Designing a minibinder against an anti-sigma factor antagonist

The binder covers a largely helical surface of an anti-sigma factor antagonist from Geodermatophilaceae, where leucines lie among arginines, aspartates and neighbouring loops.

Target sequence: MQFDVERTTVLGRPALTVRGELDIATAPHLAEAFESQLSQQPQCLVVDLTDTTFMDSSGARQLARIARRAAADGVSLEVVCPSANRPVRLVVDLLDLRALVPIVESPSLTDDEVGP

Starting binder, 73 residues: SVEEDVKEMKDLAYASVPDETDRRILIRVFDKLGKTLGEVLSAGGEDDKLEFLFESALKNLREIARKYREENN

Folding the sequences together gives this model.
């Protein structure tokens, strides 16, 4: 599977959808996409790992850097990693990545997005 | 040392993680994590996030190994 980071929208929020393997060769592409999104000064951002097939420590480190930067800039971040994505979830659990990165099972809804 | 810790992690994975697909993922992660941390330390650097990830991996794998032995004894 080819690696790709696509600018998408998740429940009305700007998102980066990561496909393929997130490792030392590909983490810089995620970093670049993240910086580009951050330059738009968003209030929120989603990093969607639903279609990510593998992640190693370099990928995890990049996610931690993203989380630190989002917090510093006051950007609400969610990193979506469904439990069904076992290869990535295994790494998230092994590395205690939730201590550094706001990992969620599915994208959160806001009151405005849920409707009346 | 980092090298000794990586060897321990691999030995524990072979002993305690029966699913071949899961084991391959873990070993790939351990090798990369150890190599990256070793390079940072050899260059005289420091990386708190990388050290956290490394220590977490070792701790969690030891816990997996402990649970596996309890279930199979």
């Amino acid at each position: 599977m080819q690696f790709d980071v696509e600018r998408t929208t998740v429940l009305g929020r700007p998102a980066l959808t990561v496909r393929g393997e997130l490792d030392i060769a590909t983490a810089p592409h995620l970093a670049e996409a993240f910086e580009s999104q951050l330059s738009q000064q968003p209030q929120c951002l989603v990093v969607d790992l639903t279609d990510t097939t593998f992640m190693d420590s370099s990928g995890a480190r990049q996610l931690a850097r993203i989380a630190r930067r989002a917090a510093a800039d006051g950007v609400s971040l969610e990193v979506v990693c469904p439990s069904a994505n076992r290869p990535v979830r295994l790494v998230v659990d092994l590395l205690d990545l939730r201590a550094l990165v706001p990992i969620v099972e599915s994208p959160s809804l806001t009151d405005d997005e849920v409707g009346p | 040392s980092v090298e000794e810790d990586v060897k321990e992690m691999k030995d524990l994975a072979y002993a305690s993680v029966p699913d071949e697909t899961d084991r391959r993922i873990l070993i790939r992660v351990f090798d990369k994590l150890g190599k990256t941390l070793g390079e940072v330390l050899s260059a005289g650097g420091e990386d708190d996030k990388l050290e956290f990830l490394f220590e977490s991996a070792l701790k969690n794998l030891r816990e997996i190994a402990r649970k596996y032995r309890e279930e199979n004894n």

All structures and outcomes here come from a computer model's assessment of the interface, not from measurement. Each round makes its replacements in the running best, initially the starting binder.

1. Problem: In binder helix 3, L53 rests against target R61 and L95, and A57 against target L94. What do L53Q and A57M do together? Solution: The modelled interface deteriorates, and the binder cannot be placed reliably. Glutamine may be too polar or methionine too bulky, but their effects cannot be separated.

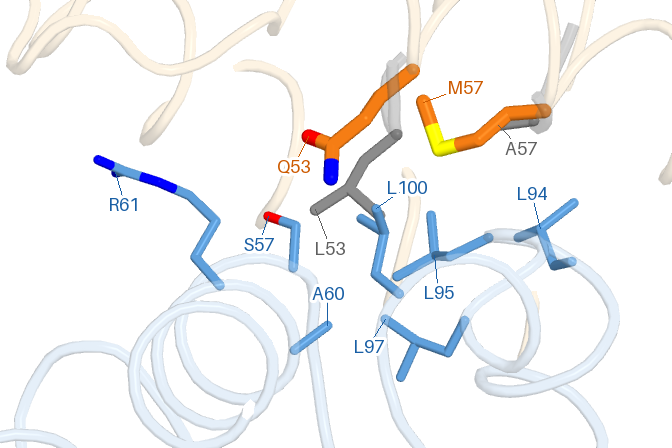
L53Q and A57M near target R61, L94 and L95, with old side chains gray, new ones orange and target residues blue. Throughout, dashed lines are the polar contacts of just the one model drawn; only those that persist from model to model count as bonds in the text.

2. Problem: L26 in binder helix 2 touches target L90 and L94, while N60 in helix 3 hydrogen-bonds to target D96 and the backbone of D93 and L94. What follows from L26P with N60V? Solution: The modelled interface deteriorates sharply, leaving no dependable pose. Proline could disrupt the helix, and valine's side chain cannot hydrogen-bond; either may be responsible.

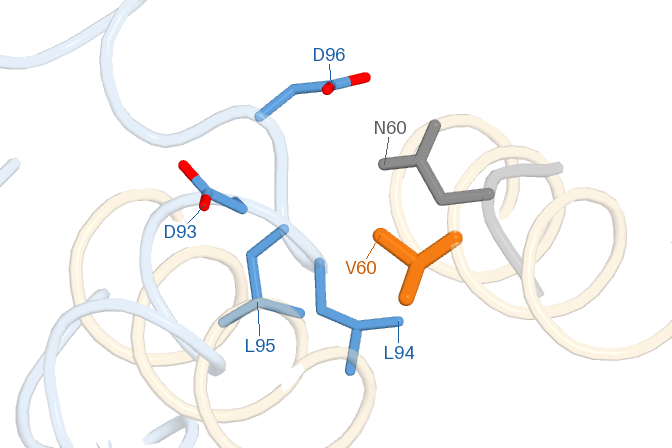
N60V, overlaid on the earlier pose, near target D93, L94 and D96.

3. Problem: K32 in binder helix 2 lies against target loop residues I24 and D56. How does K32R fare? Solution: The modelled interface improves greatly, and K32R is carried forward. Arginine forms a salt bridge with D56, suggesting that its broad charged tip reaches the carboxylate more readily in this design.

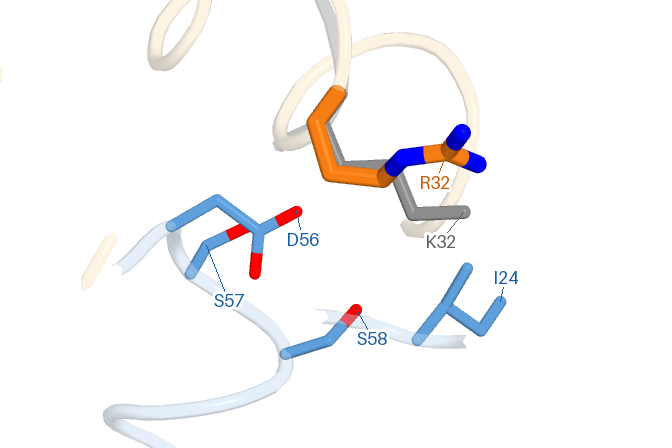
K32R beside target I24 and D56.

4. Problem: In binder helix 3, F52 contacts target D96, A99 and L100, while S56 touches target L95 and hydrogen-bonds to D96. What about F52Y with S56R? Solution: A large deterioration of the modelled interface follows, with the binder's placement uncertain. The added hydroxyl, the longer arginine or both may crowd this patch.

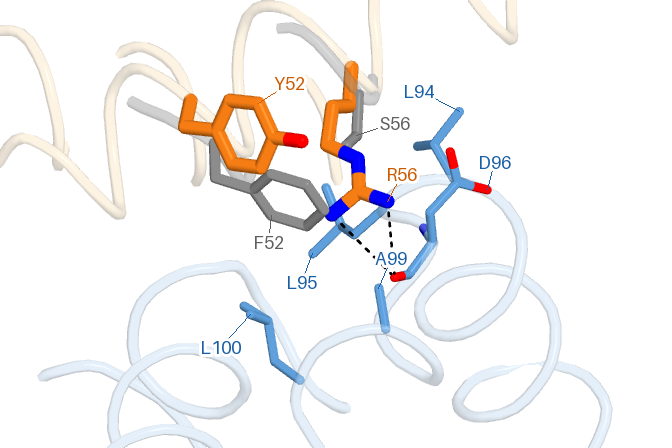
F52Y and S56R near target L95, D96, A99 and L100.

5. Problem: V29 in binder helix 2 meets target F54 and V91. What does V29F do? Solution: The modelled interface deteriorates markedly. The ring reaches target D56, S57, V91, L94 and L95, but binder L26, L33 and F52 lose contacts. Its bulk probably pushes other parts of the binder out of position.

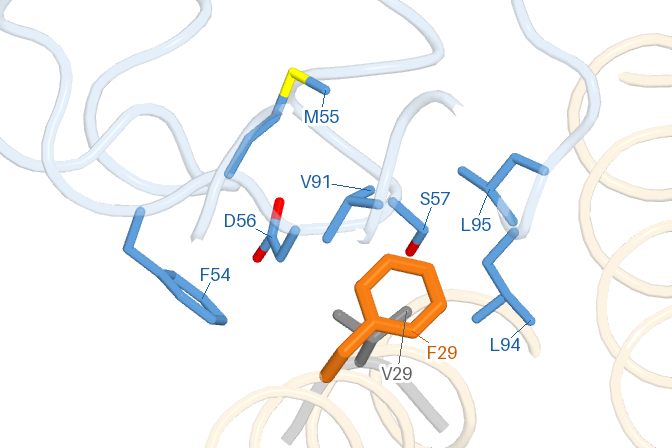
V29F among target F54, D56, S57, V91, L94 and L95.

6. Problem: Binder loop residue D47 forms a salt bridge with target R61. Does D47E make a difference? Solution: The modelled interface deteriorates severely, and no trustworthy pose emerges. Since the charge is unchanged, aspartate's shorter reach or its influence on loop shape may matter.

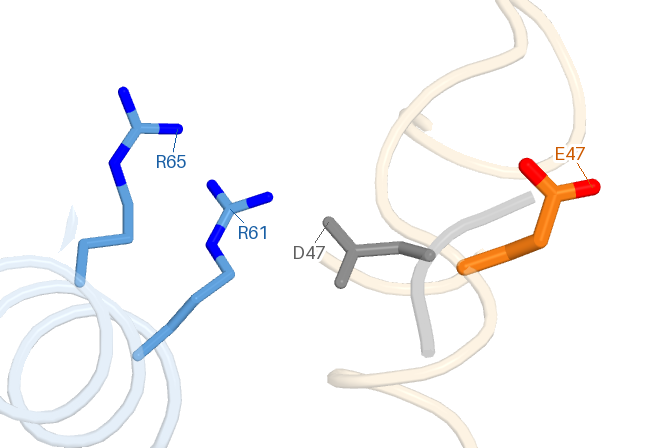
D47E near target R61 and R65.

7. Problem: Binder L53 now touches target A60, R61 and L95. What comes of L53M? Solution: The modelled interface improves, so L53M joins the running best. Methionine keeps R61 and L95, while binder V29 gains target L94 and L95, although some other contacts lapse. A flexible, unbranched hydrophobic chain may let the helices settle more comfortably.

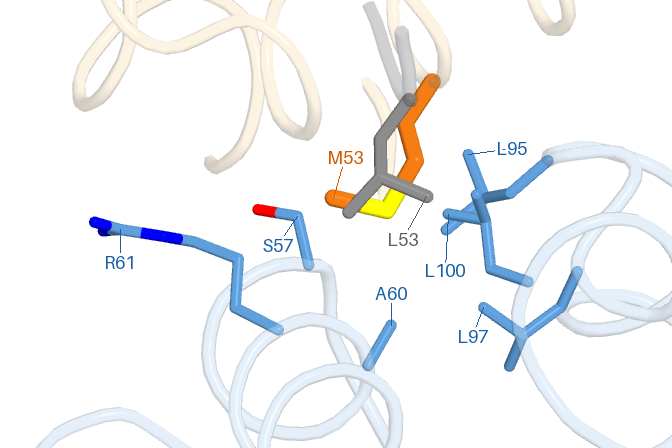
L53M beside target A60, R61 and L95.

8. Problem: D11 in binder helix 1 makes no lasting contact with the target. What is the effect of D11E? Solution: The modelled interface holds about level, and D11 stays. Glutamate also lies away from the target, which probably explains the result.

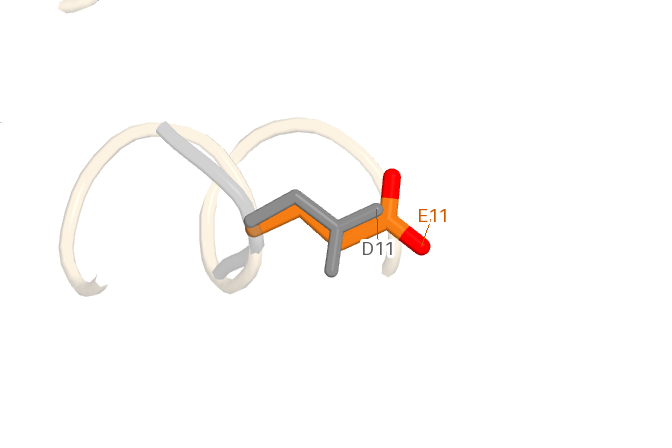
D11E, with no target residue near enough to draw.

9. Problem: Binder S56 touches target L95 and hydrogen-bonds to D96. How does S56R behave alone? Solution: The modelled interface deteriorates. Arginine makes a salt bridge with D96, but binder A57 loses its backbone hydrogen bond to target L94. The new charge pair may not repay the local rearrangement.

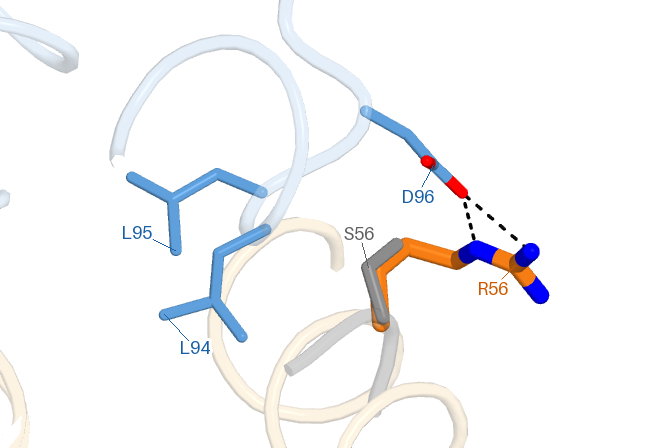
S56R near target L94, L95 and D96.

10. Problem: Binder A57 sits against target L94, their backbones hydrogen-bonded. What happens with A57L? Solution: The modelled interface deteriorates steeply. Leucine touches target L94 and L95, but the backbone bond disappears and binder V29 loses hydrophobic contacts. The larger side chain probably wedges the helices apart.

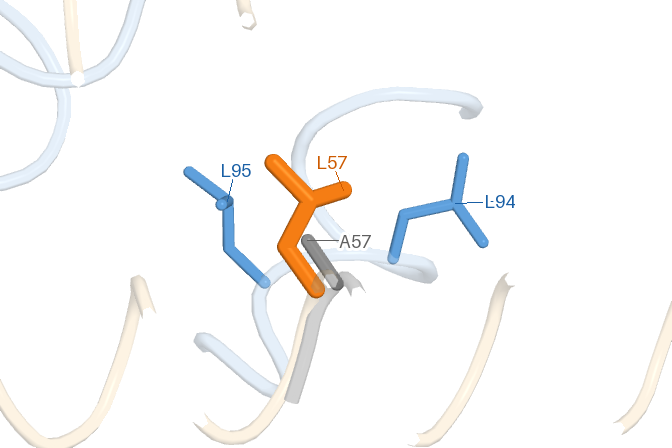
A57L beside target L94 and L95.

11. Problem: Binder L26 leans on target L94. Where does L26D lead? Solution: The modelled interface deteriorates heavily, with no reliable binding arrangement. A likely cause is the cost of drawing a charged carboxylate out of water and placing it against leucines.

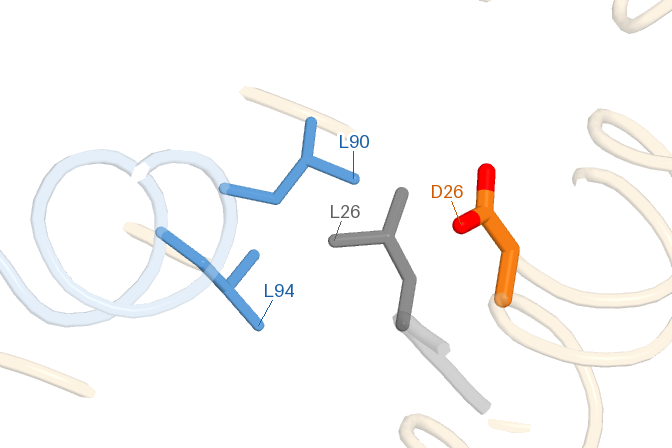
L26D, overlaid on the earlier pose, near target L90 and L94.

12. Problem: Binder S56 still offers its hydroxyl to target D96 and touches L95. What does S56I change? Solution: The modelled interface deteriorates greatly. Isoleucine touches both residues without the hydrogen bond, and binder L26 and V29 lose target L94. Branching close to the backbone may fit poorly here.

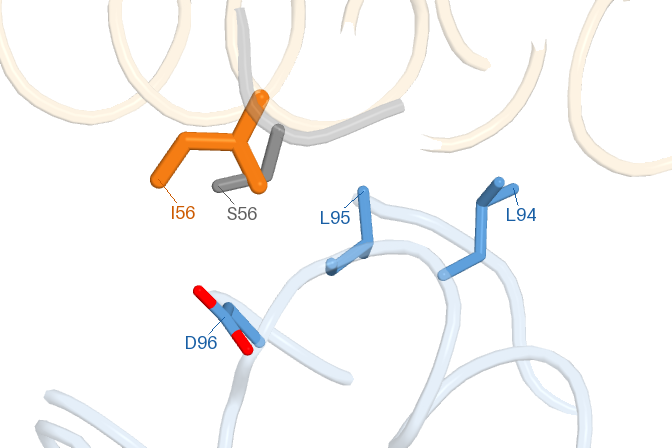
S56I near target L94, L95 and D96.

13. Problem: In binder helix 3, K49 touches target L100 and lies near the positive R68, while binder L61 has no stable target contact. How do K49I and L61I fare? Solution: The modelled interface improves, and both are kept. I49 nestles against target R61, A64, R65 and R68, whereas I61 only grazes target L94. Relieved repulsion and packing along the arginines' carbon chains may help, though neither replacement is tested alone.

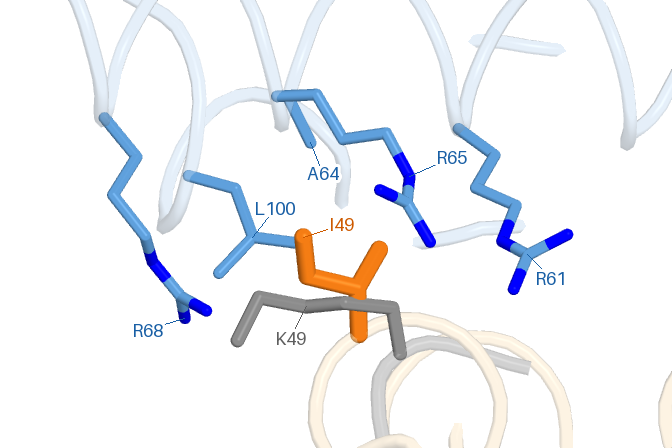
K49I among target R61, A64, R65, R68 and L100.

14. Problem: In this running best, S56 retains its contact with target L95 and hydrogen bond to D96. What does S56E bring? Solution: The modelled interface is essentially unchanged, so serine remains. Glutamate puts negative charge beside D96, which loses its bonds to binder K59 and N60. The contacts do not explain this tolerance.

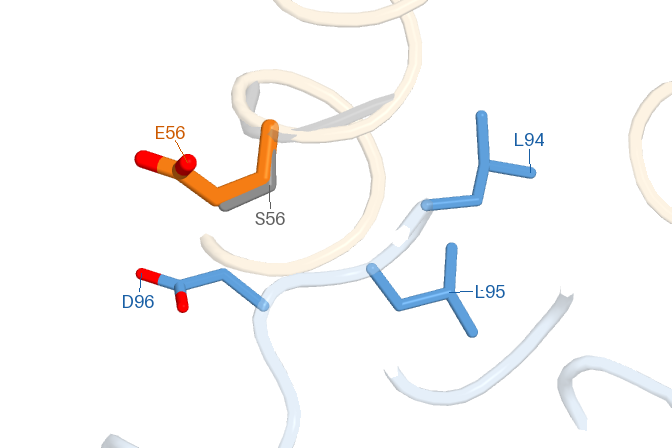
S56E near target L94, L95 and D96.

15. Problem: What if the same binder serine, beside target L95 and D96, undergoes S56K? Solution: The modelled interface stays much the same, and lysine is not adopted. It touches both residues without hydrogen-bonding to D96, so that bond appears dispensable in this design.

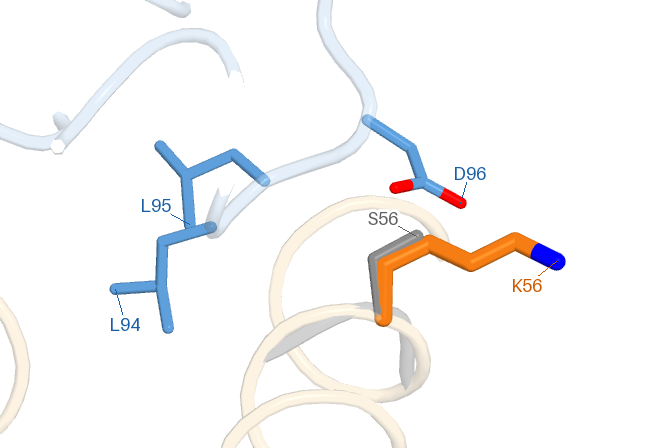
S56K near target L94, L95 and D96.

16. Problem: Binder loop residue D19 has no persistent partner on the target. What follows from D19N? Solution: Little changes in the modelled interface, and D19 is retained. Asparagine finds no partner either, suggesting that this charge matters little.

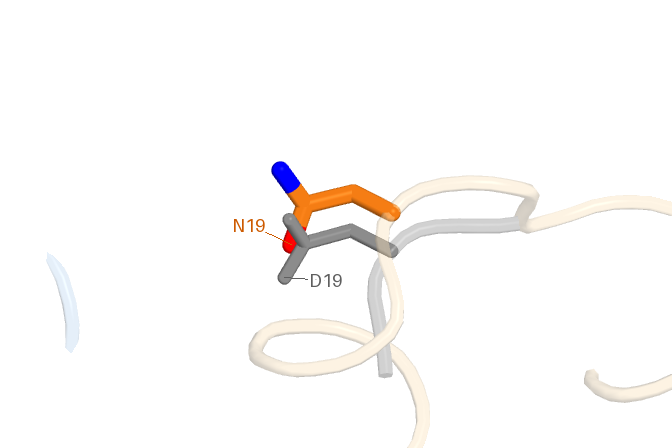
D19N, with no target residue close enough to show.

17. Problem: Binder N60 hydrogen-bonds to target D96 and the backbone of D93 and L94. How does N60R compare? Solution: The modelled interface comes out about even, so N60 stays. Arginine rests on L94 without those bonds, while binder V29 gains target F54 and binder R32 gains target D56, perhaps in compensation.

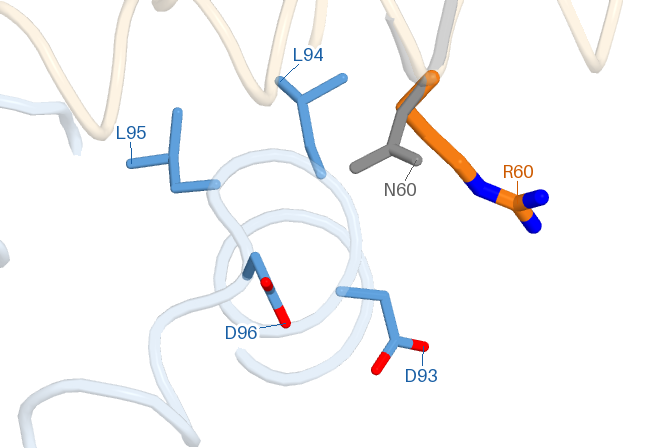
N60R near target D93, L94 and D96.

18. Problem: Binder R32 now touches only target I24. What does R32M do? Solution: The modelled interface holds steady, and R32 remains. Methionine also touches I24. With the earlier salt bridge already absent, a long uncharged chain may serve equally well.

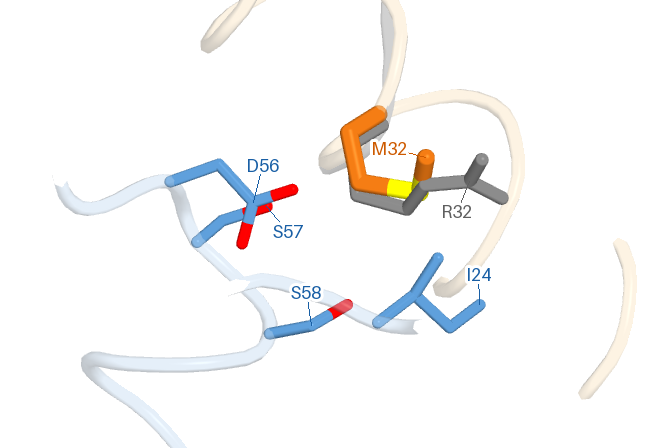
R32M beside target I24 and D56.

The best design overall comes from round 13 and carries K32R, K49I, L53M and L61I. Its interface is predicted with confidence and ranks far above that of the start.

Final sequence: SVEEDVKEMKDLAYASVPDETDRRILIRVFDRLGKTLGEVLSAGGEDDILEFMFESALKNIREIARKYREENN

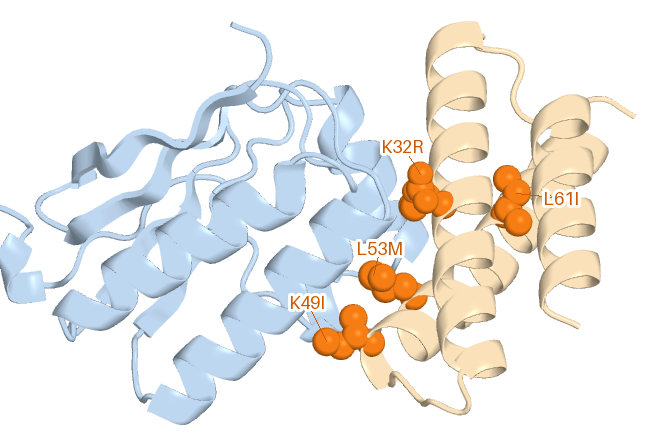
The final complex, with the target pale blue, the binder pale orange and side chains that differ from the start as orange spheres.

The predictions favor a binder that lays hydrophobic side chains from two helices over target L90, V91, L94, L95 and L100. Binder I25, L26, V29, F30, F52, M53 and A57 supply that surface. Fit seems to matter more than bulk: valine is preferred to phenylalanine at 29, alanine to leucine at 57, and methionine to leucine at 53.

Around this core, they favor aspartate at binder position 47, facing target R61 and R65, and isoleucine at 49 among the target's arginines, at least alongside L61I. Arginine outranks lysine at binder position 32, although methionine matches it in the final design. Binder S56, K59 and N60 bond to target D96, yet that design tolerates glutamate or lysine at 56 and arginine at 60. The predictions argue against aspartate at binder position 26, extra bulk at 29 or 57, glutamate at 47, and isoleucine or arginine at 56.